The binder, a nanobody, covered a largely hydrophobic patch of β-strands, with a few charged residues and a bit of loop, on the quercetin 2,3-dioxygenase C-terminal cupin domain-containing protein from Actinomycetes. All structures and binding outcomes here were estimated by computation, and none was measured.

Target sequence: MPDEAGITPGYEQLEIDHELLAGGLVPVASGMPDYADHSAIRIKNKYAAMHVARLQPGQAPITLPDAPFLHVFVARGEASMEGVGILAEGDAVRLSGGGGQQMTTGAGAEIIVWEMHATIAG

Starting nanobody, numbered sequentially along the chain: QVQLVESGGGSVQAGGSLRLSCAASGNTSRLRVRGWFRQAPGKEREGVAALLPINGVTYYADSVKGRFTVSLDNAKNTVYLQMNSLKPEDTALYYCAASESIFGLRGGNPDEYTYWGQGTQVTVSA

In silico complex, binder last:
Amino acid sequence: MPDEAGITPGYEQLEIDHELLAGGLVPVASGMPDYADHSAIRIKNKYAAMHVARLQPGQAPITLPDAPFLHVFVARGEASMEGVGILAEGDAVRLSGGGGQQMTTGAGAEIIVWEMHATIAG
Amino acid sequence: QVQLVESGGGSVQAGGSLRLSCAASGNTSRLRVRGWFRQAPGKEREGVAALLPINGVTYYADSVKGRFTVSLDNAKNTVYLQMNSLKPEDTALYYCAASESIFGLRGGNPDEYTYWGQGTQVTVSA
């Protein structure tokens, strides 16, 4: 009875659910082709993506995207960023030449991370 | 505490337009998402549009993309829903809502929203 041994859809769903349970960054708005086929909202800027994360106490650190420019906003709660320190609700940080920094939380946080892959003329 | 007050509902013929308004008052500094939901008779409440005030990013349900536009007037703390090219299937009780979580933006999930208006009726006749 070979049809009883079929692969179930649960394997792929479990991997996706594990990322969500781990509180990782989720791309939600982008003009970048790399994010076109997920539930991300399309925007006109082809060099930018907005990610969100719900950080939970005790979770493993998340790693910021590898991009020349990052903007991190703490929308709720409190987070700690490698090399920067504690970010309170409402704080924002701009990083140039960034990527790979880790973020944690003690009591929980919601964060928005913009990555931008074009030179920002100031 | 946050209070949301809708206005602008009414009756219109198919192809017409309406603009809904949602004024927010109270301690609004922690609101992260402003959204619109609707509920037709016998159906579950569904997300229509949402806006993230910090940067203006918007979400629209597939059924309203290109016809509806959500916008925010920060000075008045008021969110608008401009509804164009209205269809009979847009007939519903429309609710504005607000969330303290940025995850209110994802898919218009009503469970992420804490504050709700009383609703305003939109009726679109054939």

## Step 1: position 32

The first substitution was R to L at position 32, in CDR1. The arginine had rested on target A75, hydrogen-bonded to its backbone and formed a salt bridge with target E89. Predicted binding was greatly improved, and the variant became the current lead.

L32 kept only the packing on A75. The nanobody shifted, gaining a backbone hydrogen bond from its E100 to target R76 and bringing its R106 against target V26. That repositioning may have mattered more than the leucine's own contact.

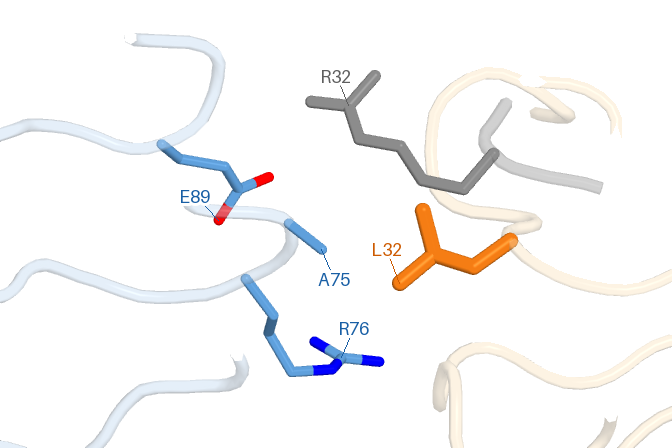
R to L at position 32, with the old side chain gray, the new one orange and target A75, R76 and E89 blue. Here and below, any dashes link polar atoms that lie close in one sampled model; some don't hold up in repeat predictions, and the text doesn't count them.

## Step 2: positions 56 and 105

G to D at position 56 in CDR2 came with L to I at position 105 in CDR3. The glycine had no stable contact, while the leucine lay against target I41. This variant scored above the current lead and replaced it.

D56 found no lasting partner and I105 only grazed target V28 and I41, but binder Y59 and I102 gained packing on target A40 and A75, respectively. The benefit was perhaps indirect, and neither substitution could be credited alone.

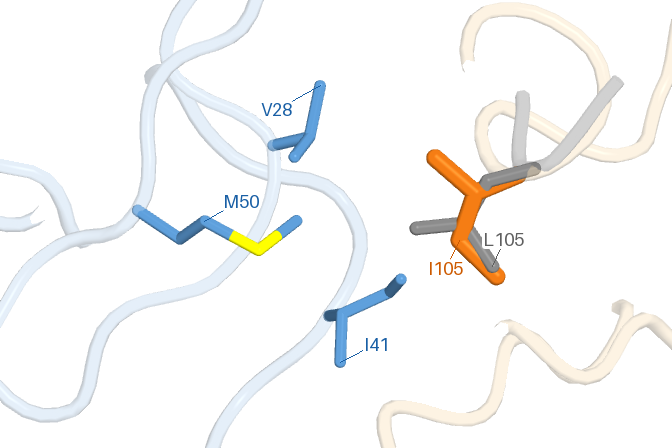
L to I at position 105, beside target V28, I41 and M50.

## Step 3: positions 58 and 102

Next came T to Y at position 58 and I to H at position 102. The threonine, in CDR2, had brushed target I41. The isoleucine, in CDR3, had nestled among target V52, A75, E110, I111 and I112, its backbone hydrogen-bonded to E110. Predicted affinity was far lower, and the pair was dropped.

The nanobody could not be placed reliably. A polar ring probably suited that greasy site poorly, though the tyrosine may have contributed.

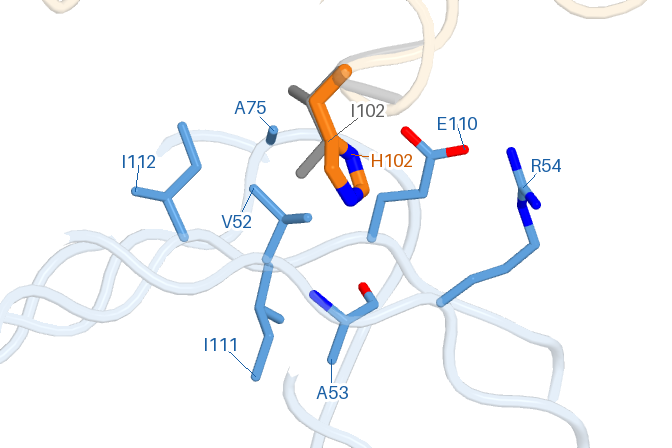
I to H at position 102, overlaid on the earlier pose near target V52, E110 and I112.

## Step 4: positions 32, 55 and 105

Two reversions, L to R at position 32 and I to L at position 105, accompanied N to A at position 55 in CDR2. In the current lead, L32 leaned on target R76, I105 grazed target V28 and I41, and N55 skimmed target M50, I112 and W114. Predicted binding was essentially unchanged, so the current lead stayed.

R32 regained target A75, L105 regained target I41, and A55 remained peripheral. Binder E100 gained a salt bridge to target R76, while binder R30 and Y59 lost contacts. These changes may have cancelled out, and arginine at 32 was apparently tolerable in this setting.

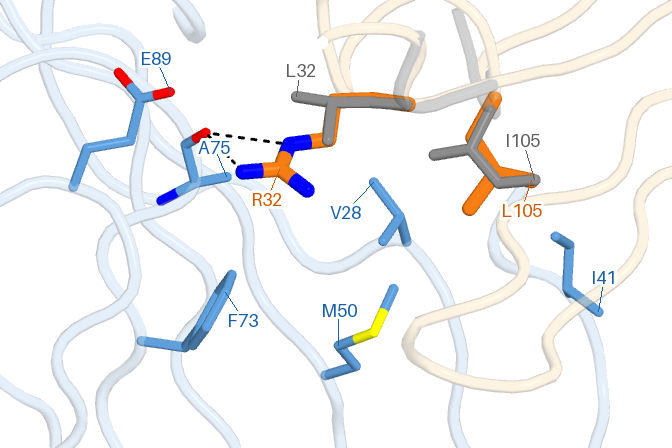
L to R at position 32 and I to L at position 105 near target A75 and I41, with the old binder overlaid on the new pose.

## Step 5: positions 54, 55 and 106

This step combined I to V at position 54, N to A at position 55 and R to I at position 106. I54, in CDR2, had contacted target F73, N55 had skimmed the surface, and R106, in CDR3, had lain on target V28. The variant was predicted to bind more tightly, and all three were carried forward.

The new residues kept the same partners. Binder V57 gained target A29, while binder R30 and I102 lost contacts with target R76 and A75, respectively. Isoleucine plausibly suited the nonpolar V28 better than arginine, but its effect was not isolated.

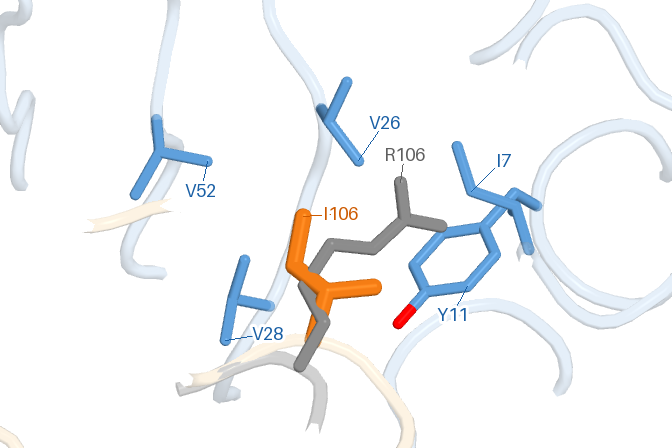
R to I at position 106, near target V26, V28 and V52.

## Step 6: positions 54, 57 and 106

The substitutions were V to M at position 54, V to Y at position 57 and I to Y at position 106. V54 had touched target F73, I106 target V28, and V57 target A29, I41, M50 and W114. The variant scored far below the current lead.

No dependable binding geometry emerged. All three side chains had grown, so crowding was a likely cause.

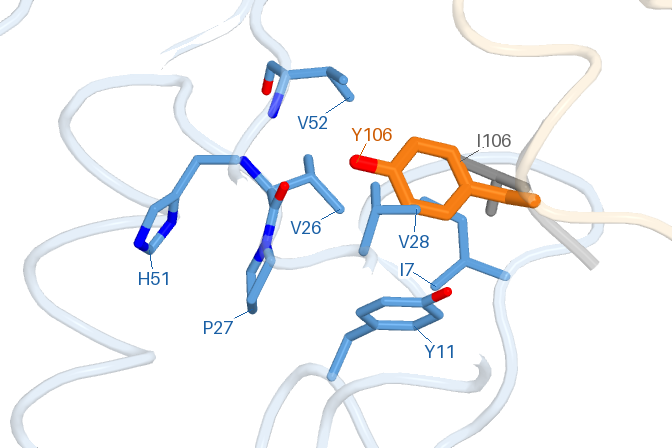
I to Y at position 106, overlaid on the earlier pose near target V26, V28 and V52.

## Step 7: position 101

S to T at position 101 altered a CDR3 residue that hydrogen-bonded to target R54 and E110. Predicted affinity was about the same, and serine was retained.

T101 made both bonds, although the nanobody moved and its Y59 left target A40. Keeping the hydroxyl seemed sufficient.

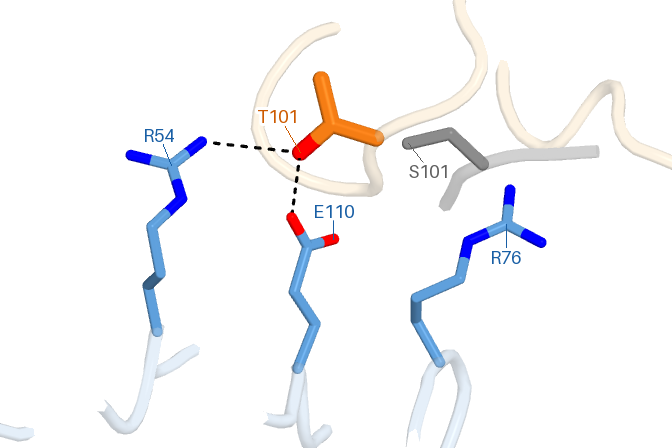
S to T at position 101, with target R54, R76 and E110.

## Step 8: positions 58 and 102

T to I at position 58 was paired with I to K at position 102. T58 had brushed target I41, and I102 had sat against target V52, E110, I111 and I112. Predicted binding was sharply reduced.

The modelled placement was uncertain. Burying a charge among hydrophobic residues was probably costly even with target E110 nearby, though position 58 had again changed too.

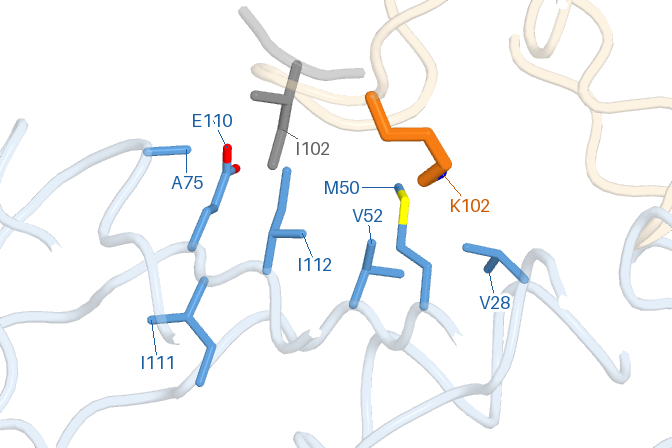
I to K at position 102, among target V52, E110, I111 and I112.

## Step 9: positions 52, 100 and 109

L to K at position 52 in CDR2 joined E to D at position 100 and N to R at position 109 in CDR3. L52 had lightly touched target M50 and I112, E100's backbone had bonded to target R76, and N109 had no regular partner. The variant underperformed badly in silico.

No trustworthy complex was available to explain why. A lysine beside hydrophobic residues was one suspect.

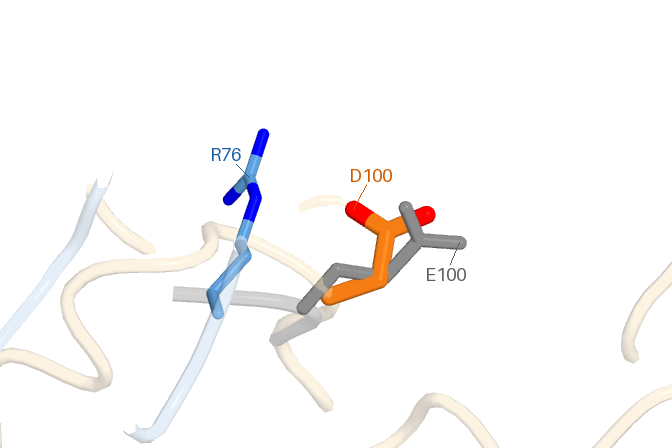
E to D at position 100, overlaid on the earlier pose beside target R76.

## Step 10: positions 52, 54 and 103

Here L to M at position 52 and V to F at position 54 accompanied F to R at position 103. L52 had made only glancing contact, V54 had met target F73, and F103, in CDR3, had covered target V52, A53 and R54. Predicted affinity was much lower.

M52 grazed target I112, and F54 reached target F73 and I112. R103 put its positive charge beside target R54, suggesting repulsion. The nanobody also shifted, its V57 losing target A29 and its I106 losing target V28.

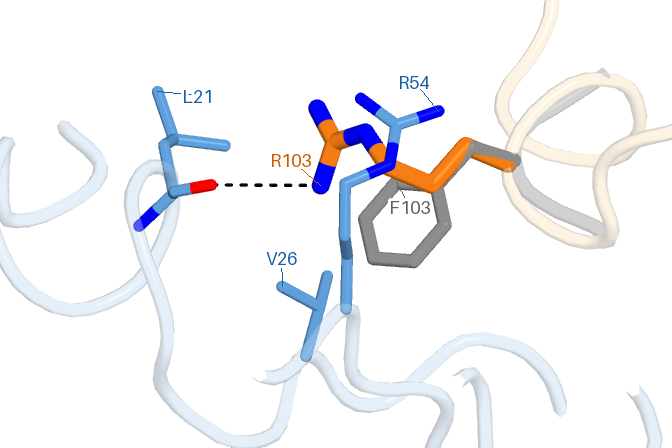
F to R at position 103 near target L21, V26 and R54, with the old binder overlaid on the new pose.

## Step 11: position 100

E to Y at position 100 replaced the residue whose backbone bonded to target R76. The variant scored about level with the current lead and was not adopted.

Y100 kept that bond, presumably because a main-chain contact depends little on the side chain.

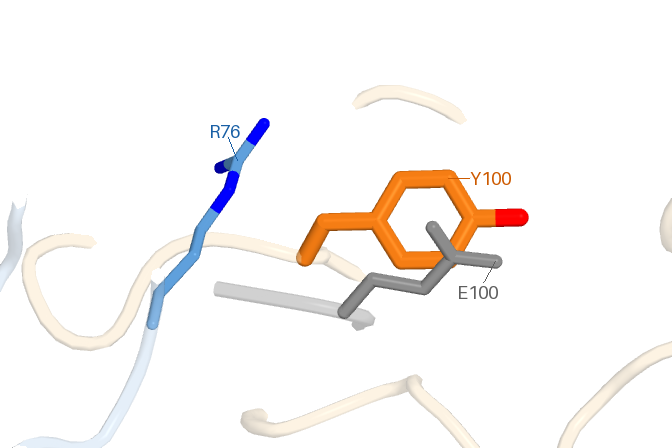
E to Y at position 100, beside target R76.

## Step 12: positions 106 and 112

CDR3 received I to F at position 106 and E to F at position 112. I106 had rested on target V28, and E112 had formed a salt bridge with target R54. This design was predicted to bind more weakly.

In a shifted pose, F106 reached target I16, V28 and V52, while F112 merely skimmed target Q13, D17 and R54. The added packing probably did not repay losing the salt bridge and binder Y59's hold on target A40 and I41.

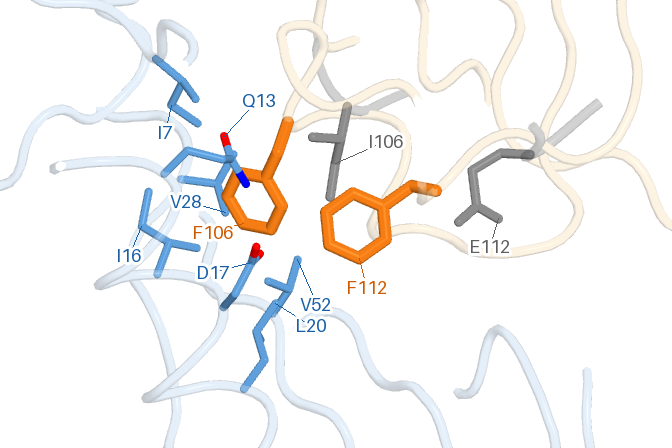
I to F at position 106 and E to F at position 112, near target Q13, I16, D17 and V28.

## Step 13: positions 59 and 101

Y to D at position 59 in CDR2 came with S to N at position 101. The tyrosine had lain across target A40 and I41, and the serine had bonded to target R54 and E110. Predicted binding was greatly reduced.

D59 held only I41, and N101 made neither hydrogen bond. Losing the ring, the serine hydroxyl or both could have been responsible.

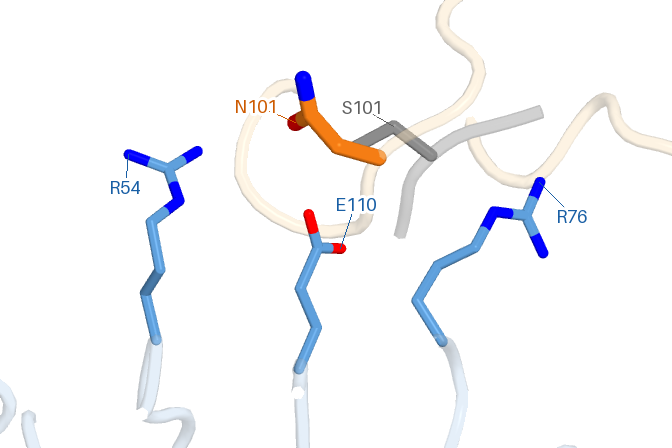
S to N at position 101, with target R54, R76 and E110.

## Step 14: positions 58, 103 and 105

This variant carried T to N at position 58, F to I at position 103 and I to F at position 105. T58 had brushed target I41, F103 had covered target V52, A53 and R54, and I105 had settled on target V28. It scored below the current lead.

N58 remained marginal, and F105 added target I41. I103 touched target L20 and R54 but left V52 and A53, suggesting that a branched side chain covered this strand less well than a ring.

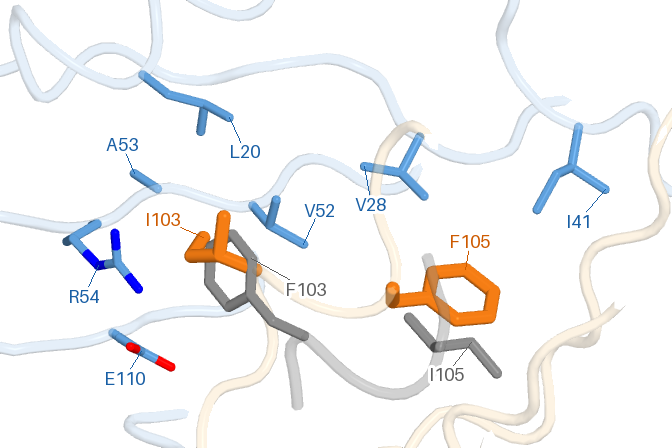
F to I at position 103 and I to F at position 105, near target L20, V28, I41 and R54.

## Step 15: positions 103 and 105

F to W at position 103 and I to V at position 105 changed the residues lying on target V52, A53 and R54 and on target V28, respectively. Predicted affinity was lower.

W103 kept those partners and added target V26, but V105 only grazed the target and binder Y59 lost target A40. Those losses may have outweighed the larger ring's reach.

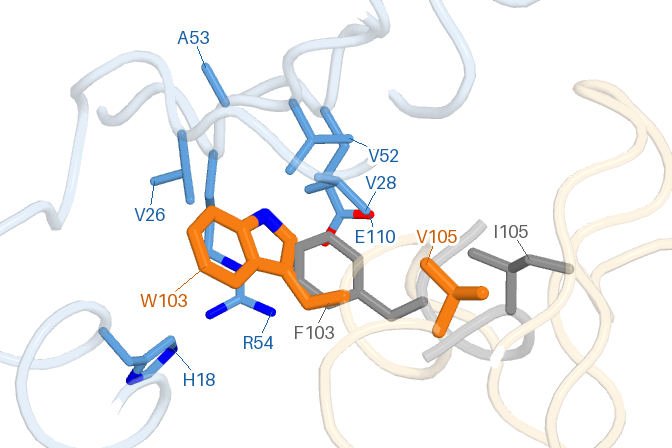
F to W at position 103 and I to V at position 105, near target V26, V28, V52 and R54.

## What the predictions favored

The best design came from step 5 and far outperformed the starting nanobody in silico, with a confidently predicted interface. It carried L32, V54, A55, D56, I105 and I106.

Final sequence: QVQLVESGGGSVQAGGSLRLSCAASGNTSRLLVRGWFRQAPGKEREGVAALLPVADVTYYADSVKGRFTVSLDNAKNTVYLQMNSLKPEDTALYYCAASESIFGIIGGNPDEYTYWGQGTQVTVSA

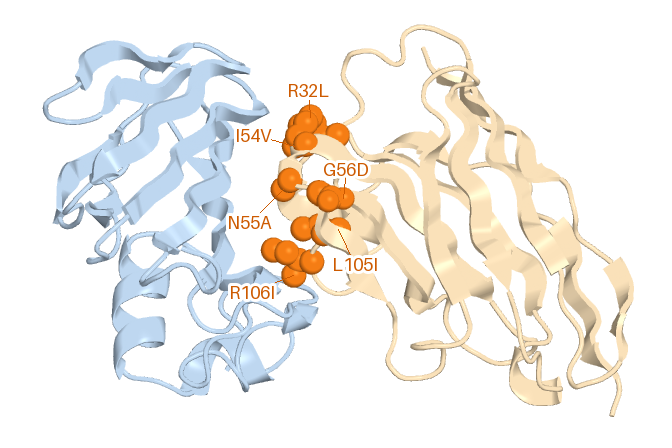
The final complex, with the target pale blue, the binder pale orange and the substituted side chains as orange spheres.

The predictions favored close-fitting hydrophobic side chains. In CDR3, that meant isoleucine at 102 against target V52 and I112, phenylalanine at 103 over target V52 to R54, and isoleucines at 105 and 106 on target V28. In CDR2, valine at 54 met target F73, valine at 57 met target M50 and W114, and tyrosine at 59 covered target A40 and I41.

The favored polar contacts were a small hydroxyl residue at 101 for target R54 and E110, and glutamate at 112 for R54. Position 100 bonded through its backbone and accepted tyrosine.

The predictions argued against polar or charged residues at 102, positive charge beside target R54, losing the polar contacts at 101 or 112, and enlarging 54, 57 and 106 together. Each of these cautions was inferred from substitutions made in combination.